The target is a UvrD-helicase domain-containing protein from Gammaproteobacteria, and the sequence used here may cover just one domain of it. The binding site spans several β-strands, together with the helices and loops that flank them.

Target sequence: MLGLREAPNLFIGTVHGFCLRHLLMPYGRLADLPIEFPLSVASQRVGERLLKQSGDRLFGPNHPHKAIDLGRHRRSVLNRNSIAWSSEEELAAWADAYEAALRQDGLIDYDDMVVFGQQLIAEHDWVLPLVQAKFPVLAVDEYQDLGVALHRIVTRLAFDGGVRLFAVGDADQSIYGFTGADGALLMELAAREDIEPVRLQLNYRSGAGIV

Starting minibinder, 66 residues: GNPVLLPQPFEKGRKPVTLKISKKQFNKLSPAMQKVIRHFFNVEPDDDPDFLTLTDNPNYDLSDLQ

Predicted structure:
């Protein structure tokens, strides 16, 4: 799936692939991140095993907590000192235990790619001109589906890093408003003084044969 | 709901860029994003038949998108 060829100055692919290949691998060792280099990514099987083991240890083997909720919490609450993080006490404890198990094995997972990628670019100004030189243009499709970590990466690159941004989104298509932030993040972007929102005509969006 | 483009278009004084995108990747973009790319870039065949070449279009008109 990640076998798509990249153009020299344009990246199209997953967020995880971008964070891994274009933030963490080239610059992560210099960013003093609490992870081991060279990077080793947990396989799906290893990740599932560590999730199950850490969850079972904390809550018992028949606990009702779900890995999808843990992943959402890890990606959506970036400030681990916040009340938003600690108020989900069981998810916070599970995240700590699972992440410790990953690090003990010298591993990161897909959520780590996004979390550490965001941390790296937020904390290290020297990375921005290097990324801009490689990718002078950033096109983000379906912006309403972005989480907070991606939103911060995008805005960091565009407004602090000089990357030209083209973001397209539709707040009405955010059926995952239960994540609490998707429509709000699009509106936050649209409200910036250096952004000129343009409403697109919908007729070409009915390319499924409805006009 | 109407989709919203949030452009940082080519600004006067910035150097124009030439980009490549694979045809497969371009075709996977939403119709809205394809329209945006064709508006801000001249989209032409590349020497590699699997790719398109994008060059800046400094003469775009945002009213054509609305």
């Amino acid at each position: 799936m990640l076998g798509l060829r990249e153009a020299p100055n344009l990246f199209i692919g997953t967020v995880h692939g971008f964070c891994l290949r274009h933030l963490l691998m080239p610059y992560g060792r210099l960013a003093d991140l609490p992870i081991e280099f060279p990077l080793s990514v947990a396989s799906q099987r290893v990740g599932e095993r560590l999730l199950k083991q850490s969850g079972d240890r904390l809550f018992g083997p028949n606990h009702p907590h779900k890995a999808i909720d843990l992943g959402r919490h890890r990606r959506s609450v970036l400030n681990r000192n916040s009340i938003a993080w600690s108020s989900e006490e069981e998810l916070a404890a599970w995240a700590d235990a699972y992440e410790a198990a990953l690090r003990q094995d010298g591993l990161i997972d897909y959520d780590d790619m996004v979390v550490f990628g965001q941390q790296l670019i937020a904390e290290h100004d020297w990375v921005l001109p290097l990324v801009q030189a490689k990718f002078p243009v950033l096109a983000v499709d379906e912006y309403q589906d972005l989480g907070v970590a991606l939103h911060r990466i995008v805005t960091r690159l565009a407004f602090d890093g000089g990357v030209r941004l083209f973001a397209v989104g539709d707040a009405d298509q955010s059926i995952y408003g239960f994540t609490g932030a998707d429509g709000a993040l699009l509106m936050e972007l649209a409200a910036r003084e250096d952004i000129e929102p343009v409403r697109l005509q919908l007729n070409y969006r009915s390319g499924a044969g409805i006009v | 709901g109407n989709p919203v483009l949030l452009p940082q278009p080519f600004e006067k004084g910035r150097k124009p860029v030439t980009l490549k995108i694979s045809k497969k990747q371009f075709n996977k973009l939403s119709p809205a994003m394809q329209k945006v790319i064709r508006h801000f870039f001249n989209v032409e065949p590349d020497d590699d038949p699997d790719f398109l070449t994008l060059t800046d279009n400094p003469n775009y008109d945002l009213s054509d998108l609305q």

All structures here are models, and designs are judged by predicted interface scores, with no affinity ever measured. Each design is made from, and compared with, the best so far, called the working design.

At the start, the binder's first strand makes backbone hydrogen bonds with target Ala167, Gly169 and Val198. Its second strand lies against target Asn9, Ile12, Pro136 and Val137, while its second helix covers the sheet around target Phe166 and Val168.

P7Q gives a large predicted gain. Pro7, in the binder's first strand, rests on target Glu196 and Val198 but has no backbone NH to donate. Gln7 pairs its backbone with Glu196, hydrogen-bonds to it through the side chain too, and lies against target Phe166, which binder Leu5 now also reaches. Removing the proline probably lets the strand pairing run further. This becomes the working design.

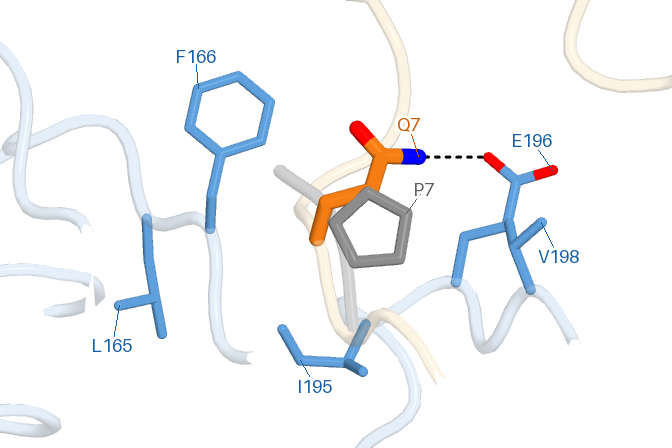
P7Q beside target Phe166, Glu196 and Val198, with the old side chain in gray, the new one in orange and target residues in blue. Dashes in these pictures mark polar contacts in a single prediction; a bond that most other predictions lack is treated as absent in the text.

With G1E, P3I and L6I together, computed binding goes down sharply. Binder Leu6 sits in a hydrophobic pocket formed by target Leu186, Leu189, Ala190, Ile195 and Pro197, whereas Ile6 lies on Phe166 and Val198. The strand slips by one residue, with binder Ile3 taking over Val4's backbone bond to target Gly169. Glu1 gains a salt bridge to target Arg199, apparently too little to offset leaving the pocket, though no single substitution can be blamed.

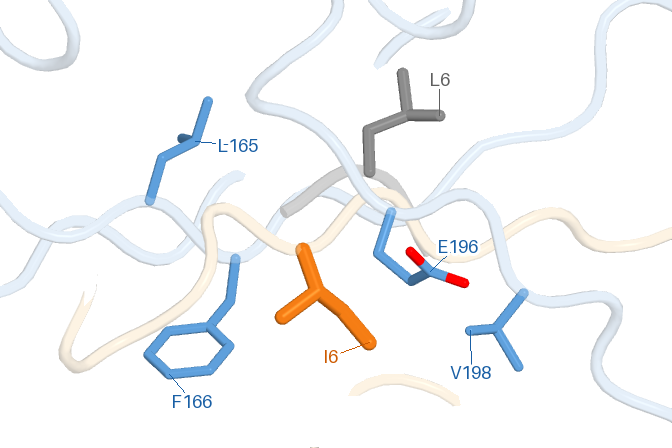
L6I near target Phe166, Glu196 and Val198, with the old binder laid onto the new pose.

The combination I21V, S30G and A32I ranks about level with the working design. In the binder's second strand, Val21 meets target Leu10 instead of Ile12. Loop residue Gly30 gives up the serine's hydrogen bonds to target Asp141, and Ile32, in the second helix, loses the alanine's contact with target Leu202. Binder Asn2 meanwhile gains hydrogen bonds to target Asp170 and Asp172, so the changes may cancel. None is kept.

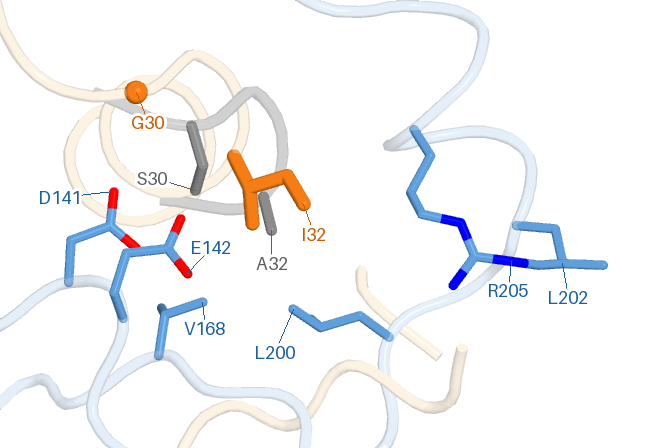
A32I and S30G near target Asp141, Val168, Leu200 and Leu202.

A design carrying P3G, L6R and F40P is a far poorer predicted binder. The pose shifts and the first strand again slips, with binder Gly3 pairing to target Gly169 instead of Leu200. Arg6, ill suited to the hydrophobic pocket that holds leucine, forms a salt bridge with target Glu196 instead. Pro40 still touches target Phe166, although proline may strain the binder's second helix. Both designs that replace Leu6 lose its pocket contacts, but both also replace Pro3, so the cause is not isolated.

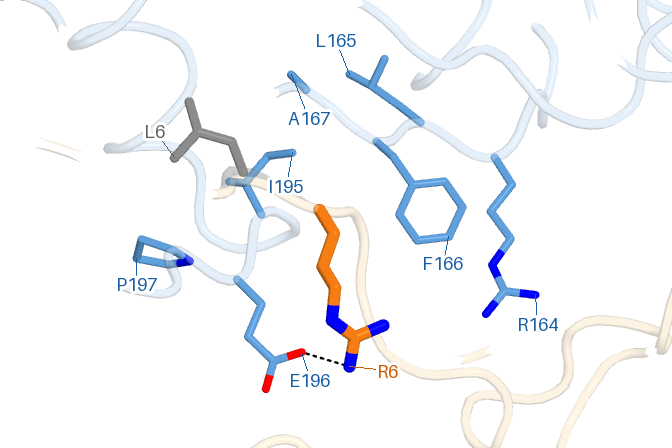
L6R among target Phe166, Ala167, Glu196 and Pro197.

R14K brings a predicted loss. Arg14, in a binder loop, lies against target Arg164 despite their like charges, while Lys14 makes no lasting contact with the target. Arginine's flat guanidinium group can stack on another arginine and offers several hydrogen-bond donors, so its shape probably matters more here than its charge.

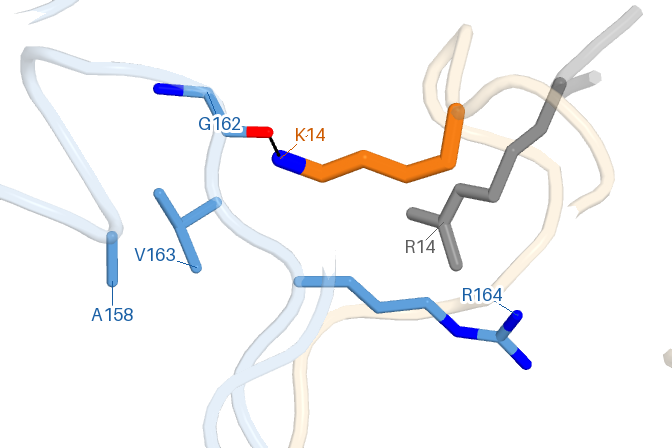
R14K near target Gly162, Val163 and Arg164.

Computed binding also goes down with D56W. Asp56, in the binder's fourth strand, forms a salt bridge with target Arg164. Trp56 leans on Arg164 and Phe166 but cannot pair with the charge, and binder Arg14 loses its contact with Arg164. An acid seems to suit this spot better than a large ring, perhaps because it offsets the neighbouring arginines.

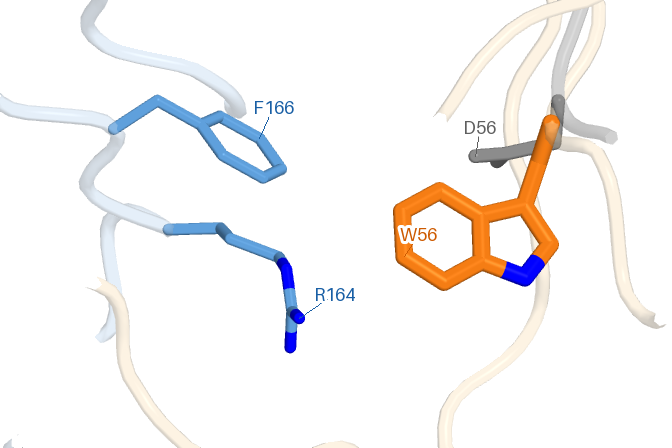
D56W against target Arg164 and Phe166.

Q8E is inferior by the score. Just past the binder's first strand, Gln8 hydrogen-bonds to the backbone of target Ala158 and Leu165 and rests on Phe159. Glu8 only grazes these residues. The two side chains are nearly the same size, but glutamate lacks the amide NH₂ that can donate to backbone carbonyls, which is the likely reason.

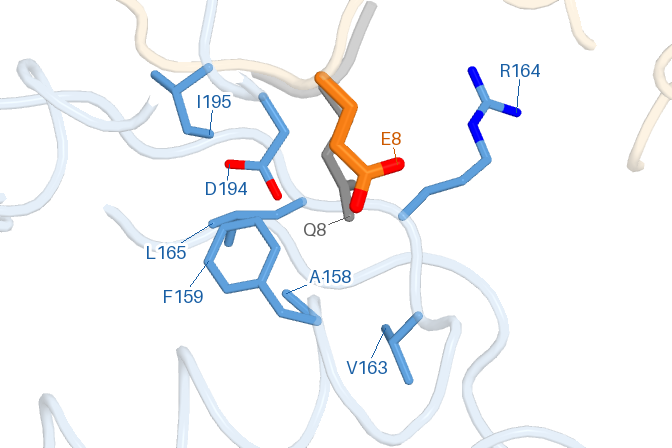
Q8E beside target Ala158, Phe159 and Leu165.

Making N2E, L19W and K35S at once produces a large predicted loss. Near the binder's N-terminus, Glu2 turns a contact with target Arg199 into a salt bridge. In the second strand, however, Trp19 loses the leucine's close fit on target Val137, and Ser35, in the second helix, lacks the lysine's hydrogen bond to the Gln201 backbone. Binder Met33 also comes away from target Val140. The bulky tryptophan may disturb this flank, but its share is uncertain.

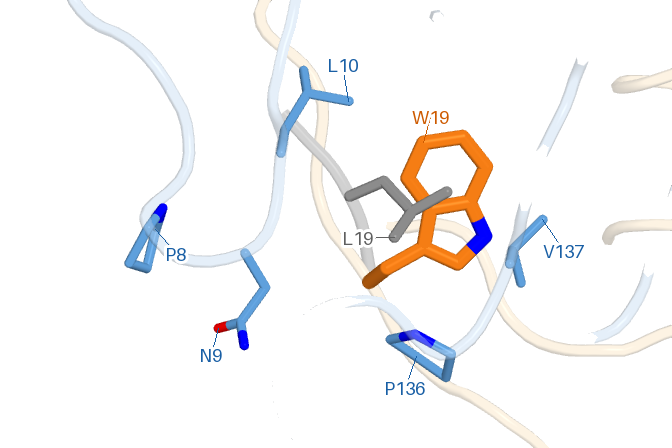
L19W near target Leu10, Pro136 and Val137.

The design with K20P, V36L and Q66I ranks much worse. Binder position 20 is at the fringe of the interface with either residue, though proline may disrupt the second strand. Val36, in the second helix, sits on target Phe166 and Leu200, while the larger Leu36 holds no stable contact. At the C-terminus, Ile66 loses most of the glutamine's contact with target Val198. Any of these could contribute.

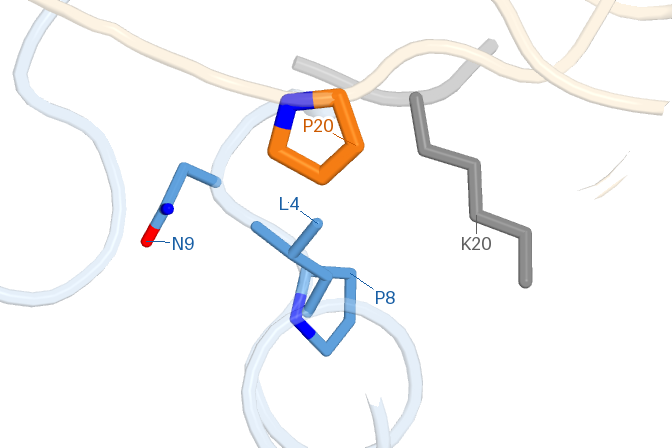
K20P near target Pro8 and Asn9.

For L5T, computed binding goes down. Leu5, in the binder's first strand, spans target Phe166, Val198 and Leu200. Thr5 keeps the backbone bond to Val198 and still touches Val198 and Leu200, but no longer reaches Phe166. Threonine is a good strand former, yet it is probably too short and polar to cover this hydrophobic patch.

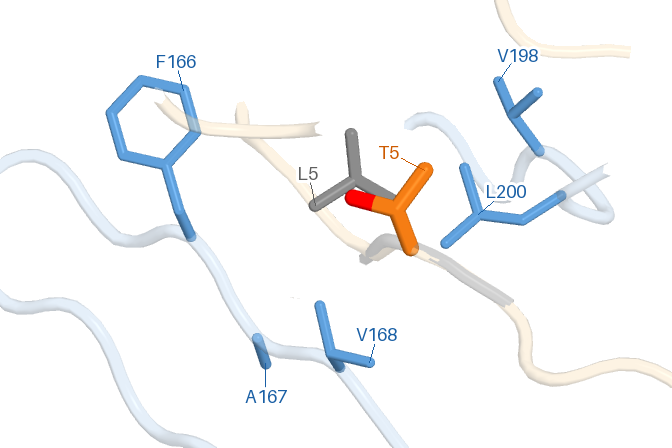
L5T over target Phe166, Val198 and Leu200.

N2E, S30R and D56E together make a better predicted binder. In the loop before the binder's second helix, Arg30 trades the serine's hydrogen bonds with target Asp141 for a salt bridge and close contact with Glu142. Glu56 preserves the salt bridge to target Arg164. Glu2 only brushes target Arg199, which the asparagine rests on. The new charge pair is a plausible source of the gain, but no design separates the three substitutions. All enter the working design.

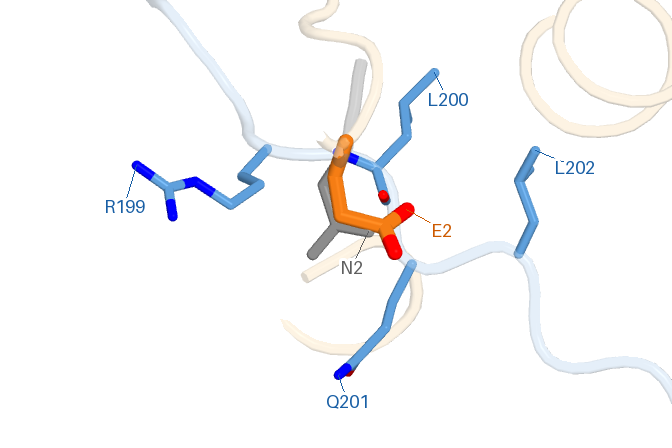
N2E near target Arg199, Leu200 and Gln201.

A32R leaves computed binding essentially unchanged. Ala32, in the binder's second helix, touches target Leu202, whereas Arg32 forms salt bridges with Asp141 and Glu142 and lies on Val168. Binder Arg30 loses its close packing against Glu142, so the two arginines may be competing for one acidic patch. The working design keeps alanine.

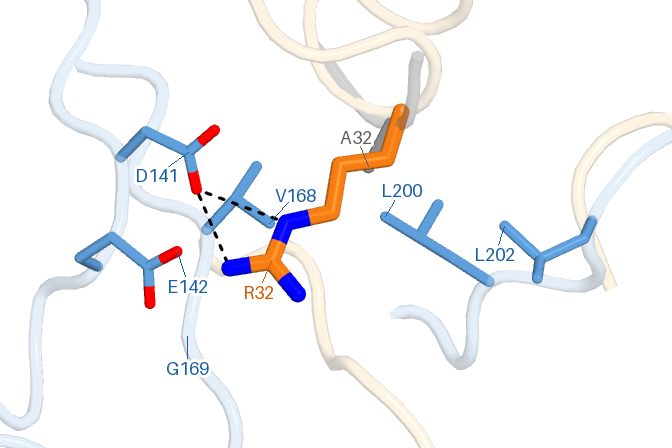
A32R beside target Asp141, Glu142, Val168 and Leu202.

With L5M, L29F and I37R, the design is markedly inferior by the score. Binder Met5 keeps target Val198 and Leu200 but exchanges Phe166 for Val168. Loop residue Phe29 largely loses the leucine's contact with target Ile12. Ile37, in the second helix, hardly meets the target and Arg37 has no persistent contact, so any harm there may lie in the binder's own fold. The loss of Phe166 echoes L5T, although the effects cannot be separated here.

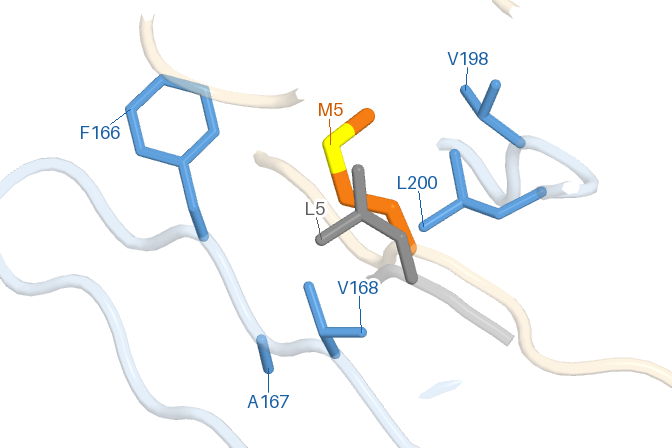
L5M over target Phe166, Val168, Val198 and Leu200.

R14D causes a large predicted loss. In the current working design, binder Arg14 hydrogen-bonds to the backbone of target Pro136 as well as lying against Arg164. Aspartate would seem a natural partner for Arg164, yet Asp14 settles on no target residue, and binder Leu5, Gln7 and Gln8 lose some packing too. Since lysine also ranks worse, the position appears to need arginine's particular reach and flat head group.

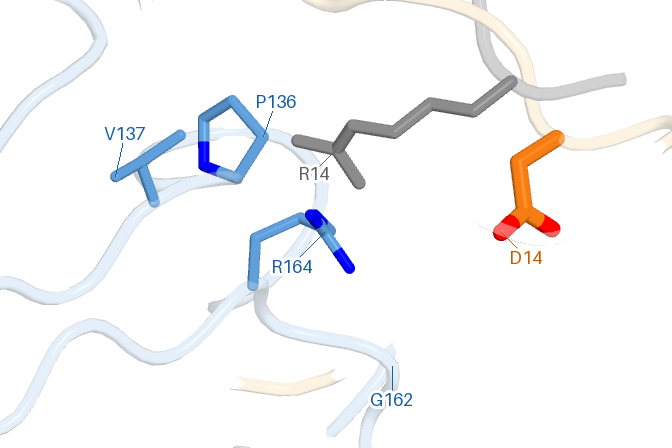
R14D near target Pro136 and Arg164.

The ranking hardly moves with K35V. Binder Lys35 hydrogen-bonds to the backbone of target Gln201 and touches Leu202, and Val35 retains only the Leu202 contact. The hydrogen bond therefore seems to add little, which also makes its loss a less likely explanation for the earlier design containing K35S. Lysine stays.

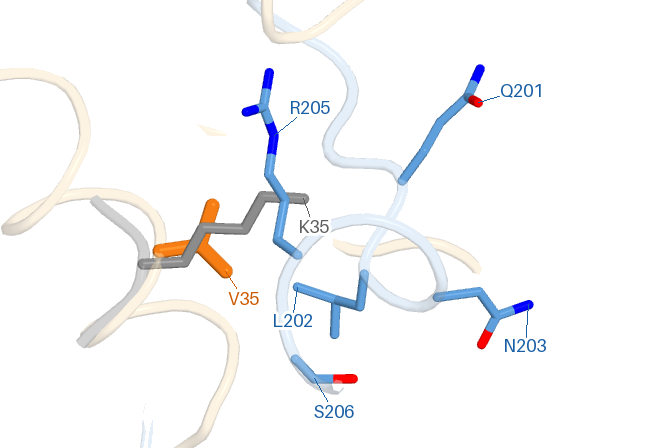
K35V near target Gln201 and Leu202.

L62W ranks worse. Leu62, in the binder's C-terminal loop, rests on target Glu196 and Val198. Trp62 keeps both contacts and adds a hydrogen bond to Glu196, but binder Leu5 loses its packing on Val198, and Gln7 its packing on Glu196. The large ring probably crowds the first strand off surface it already covers.

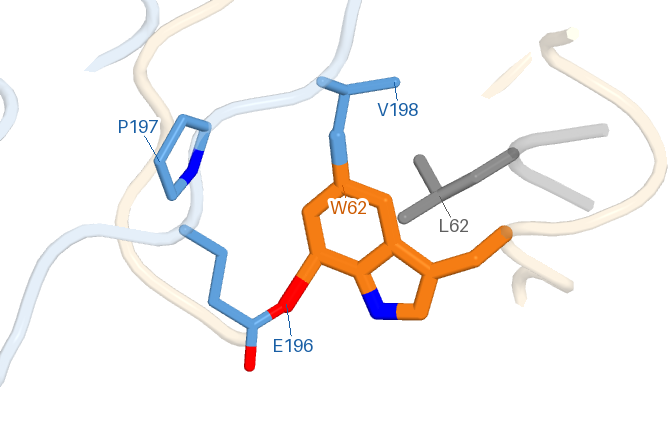
L62W against target Glu196 and Val198.

The best design overall carries N2E, P7Q, S30R and D56E. It ranks far better than the starting binder, and its interface is predicted with confidence.

Its sequence: GEPVLLQQPFEKGRKPVTLKISKKQFNKLRPAMQKVIRHFFNVEPDDDPDFLTLTENPNYDLSDLQ

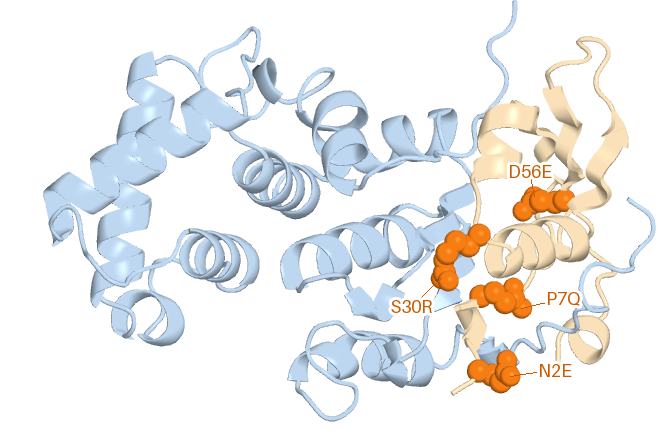
The final complex, with the target in pale blue, the binder in pale orange and the side chains that differ from the start as orange spheres.

Against this target, the predictions favor a binder strand that pairs with the backbone of target Ala167 and Gly169 on one side and Glu196 and Val198 on the other. In this binder, that means leucine at 5 to cover target Phe166, leucine at 6 in the pocket by Leu186 and Leu189, and glutamine at 7 to extend the pairing. A neutral amide at 8 suits the target backbone at Ala158 and Leu165.

Around target Arg164, they favor arginine at binder position 14 and an acid at 56. Arginine at 30, facing target Glu142, looks useful, though it is tested only alongside other substitutions. Binder Leu19, Leu29, Met33, Val36 and Phe40 supply hydrophobic cover that appears worth keeping, also without individual tests, while positions 32 and 35 tolerate change.

The predictions disfavor proline at 7, a short polar residue at 5, an acid at 8, lysine or aspartate at 14, and tryptophan at 56 or 62. Above all, they weigh against changes that shift the first strand out of register, even when a new salt bridge comes with them.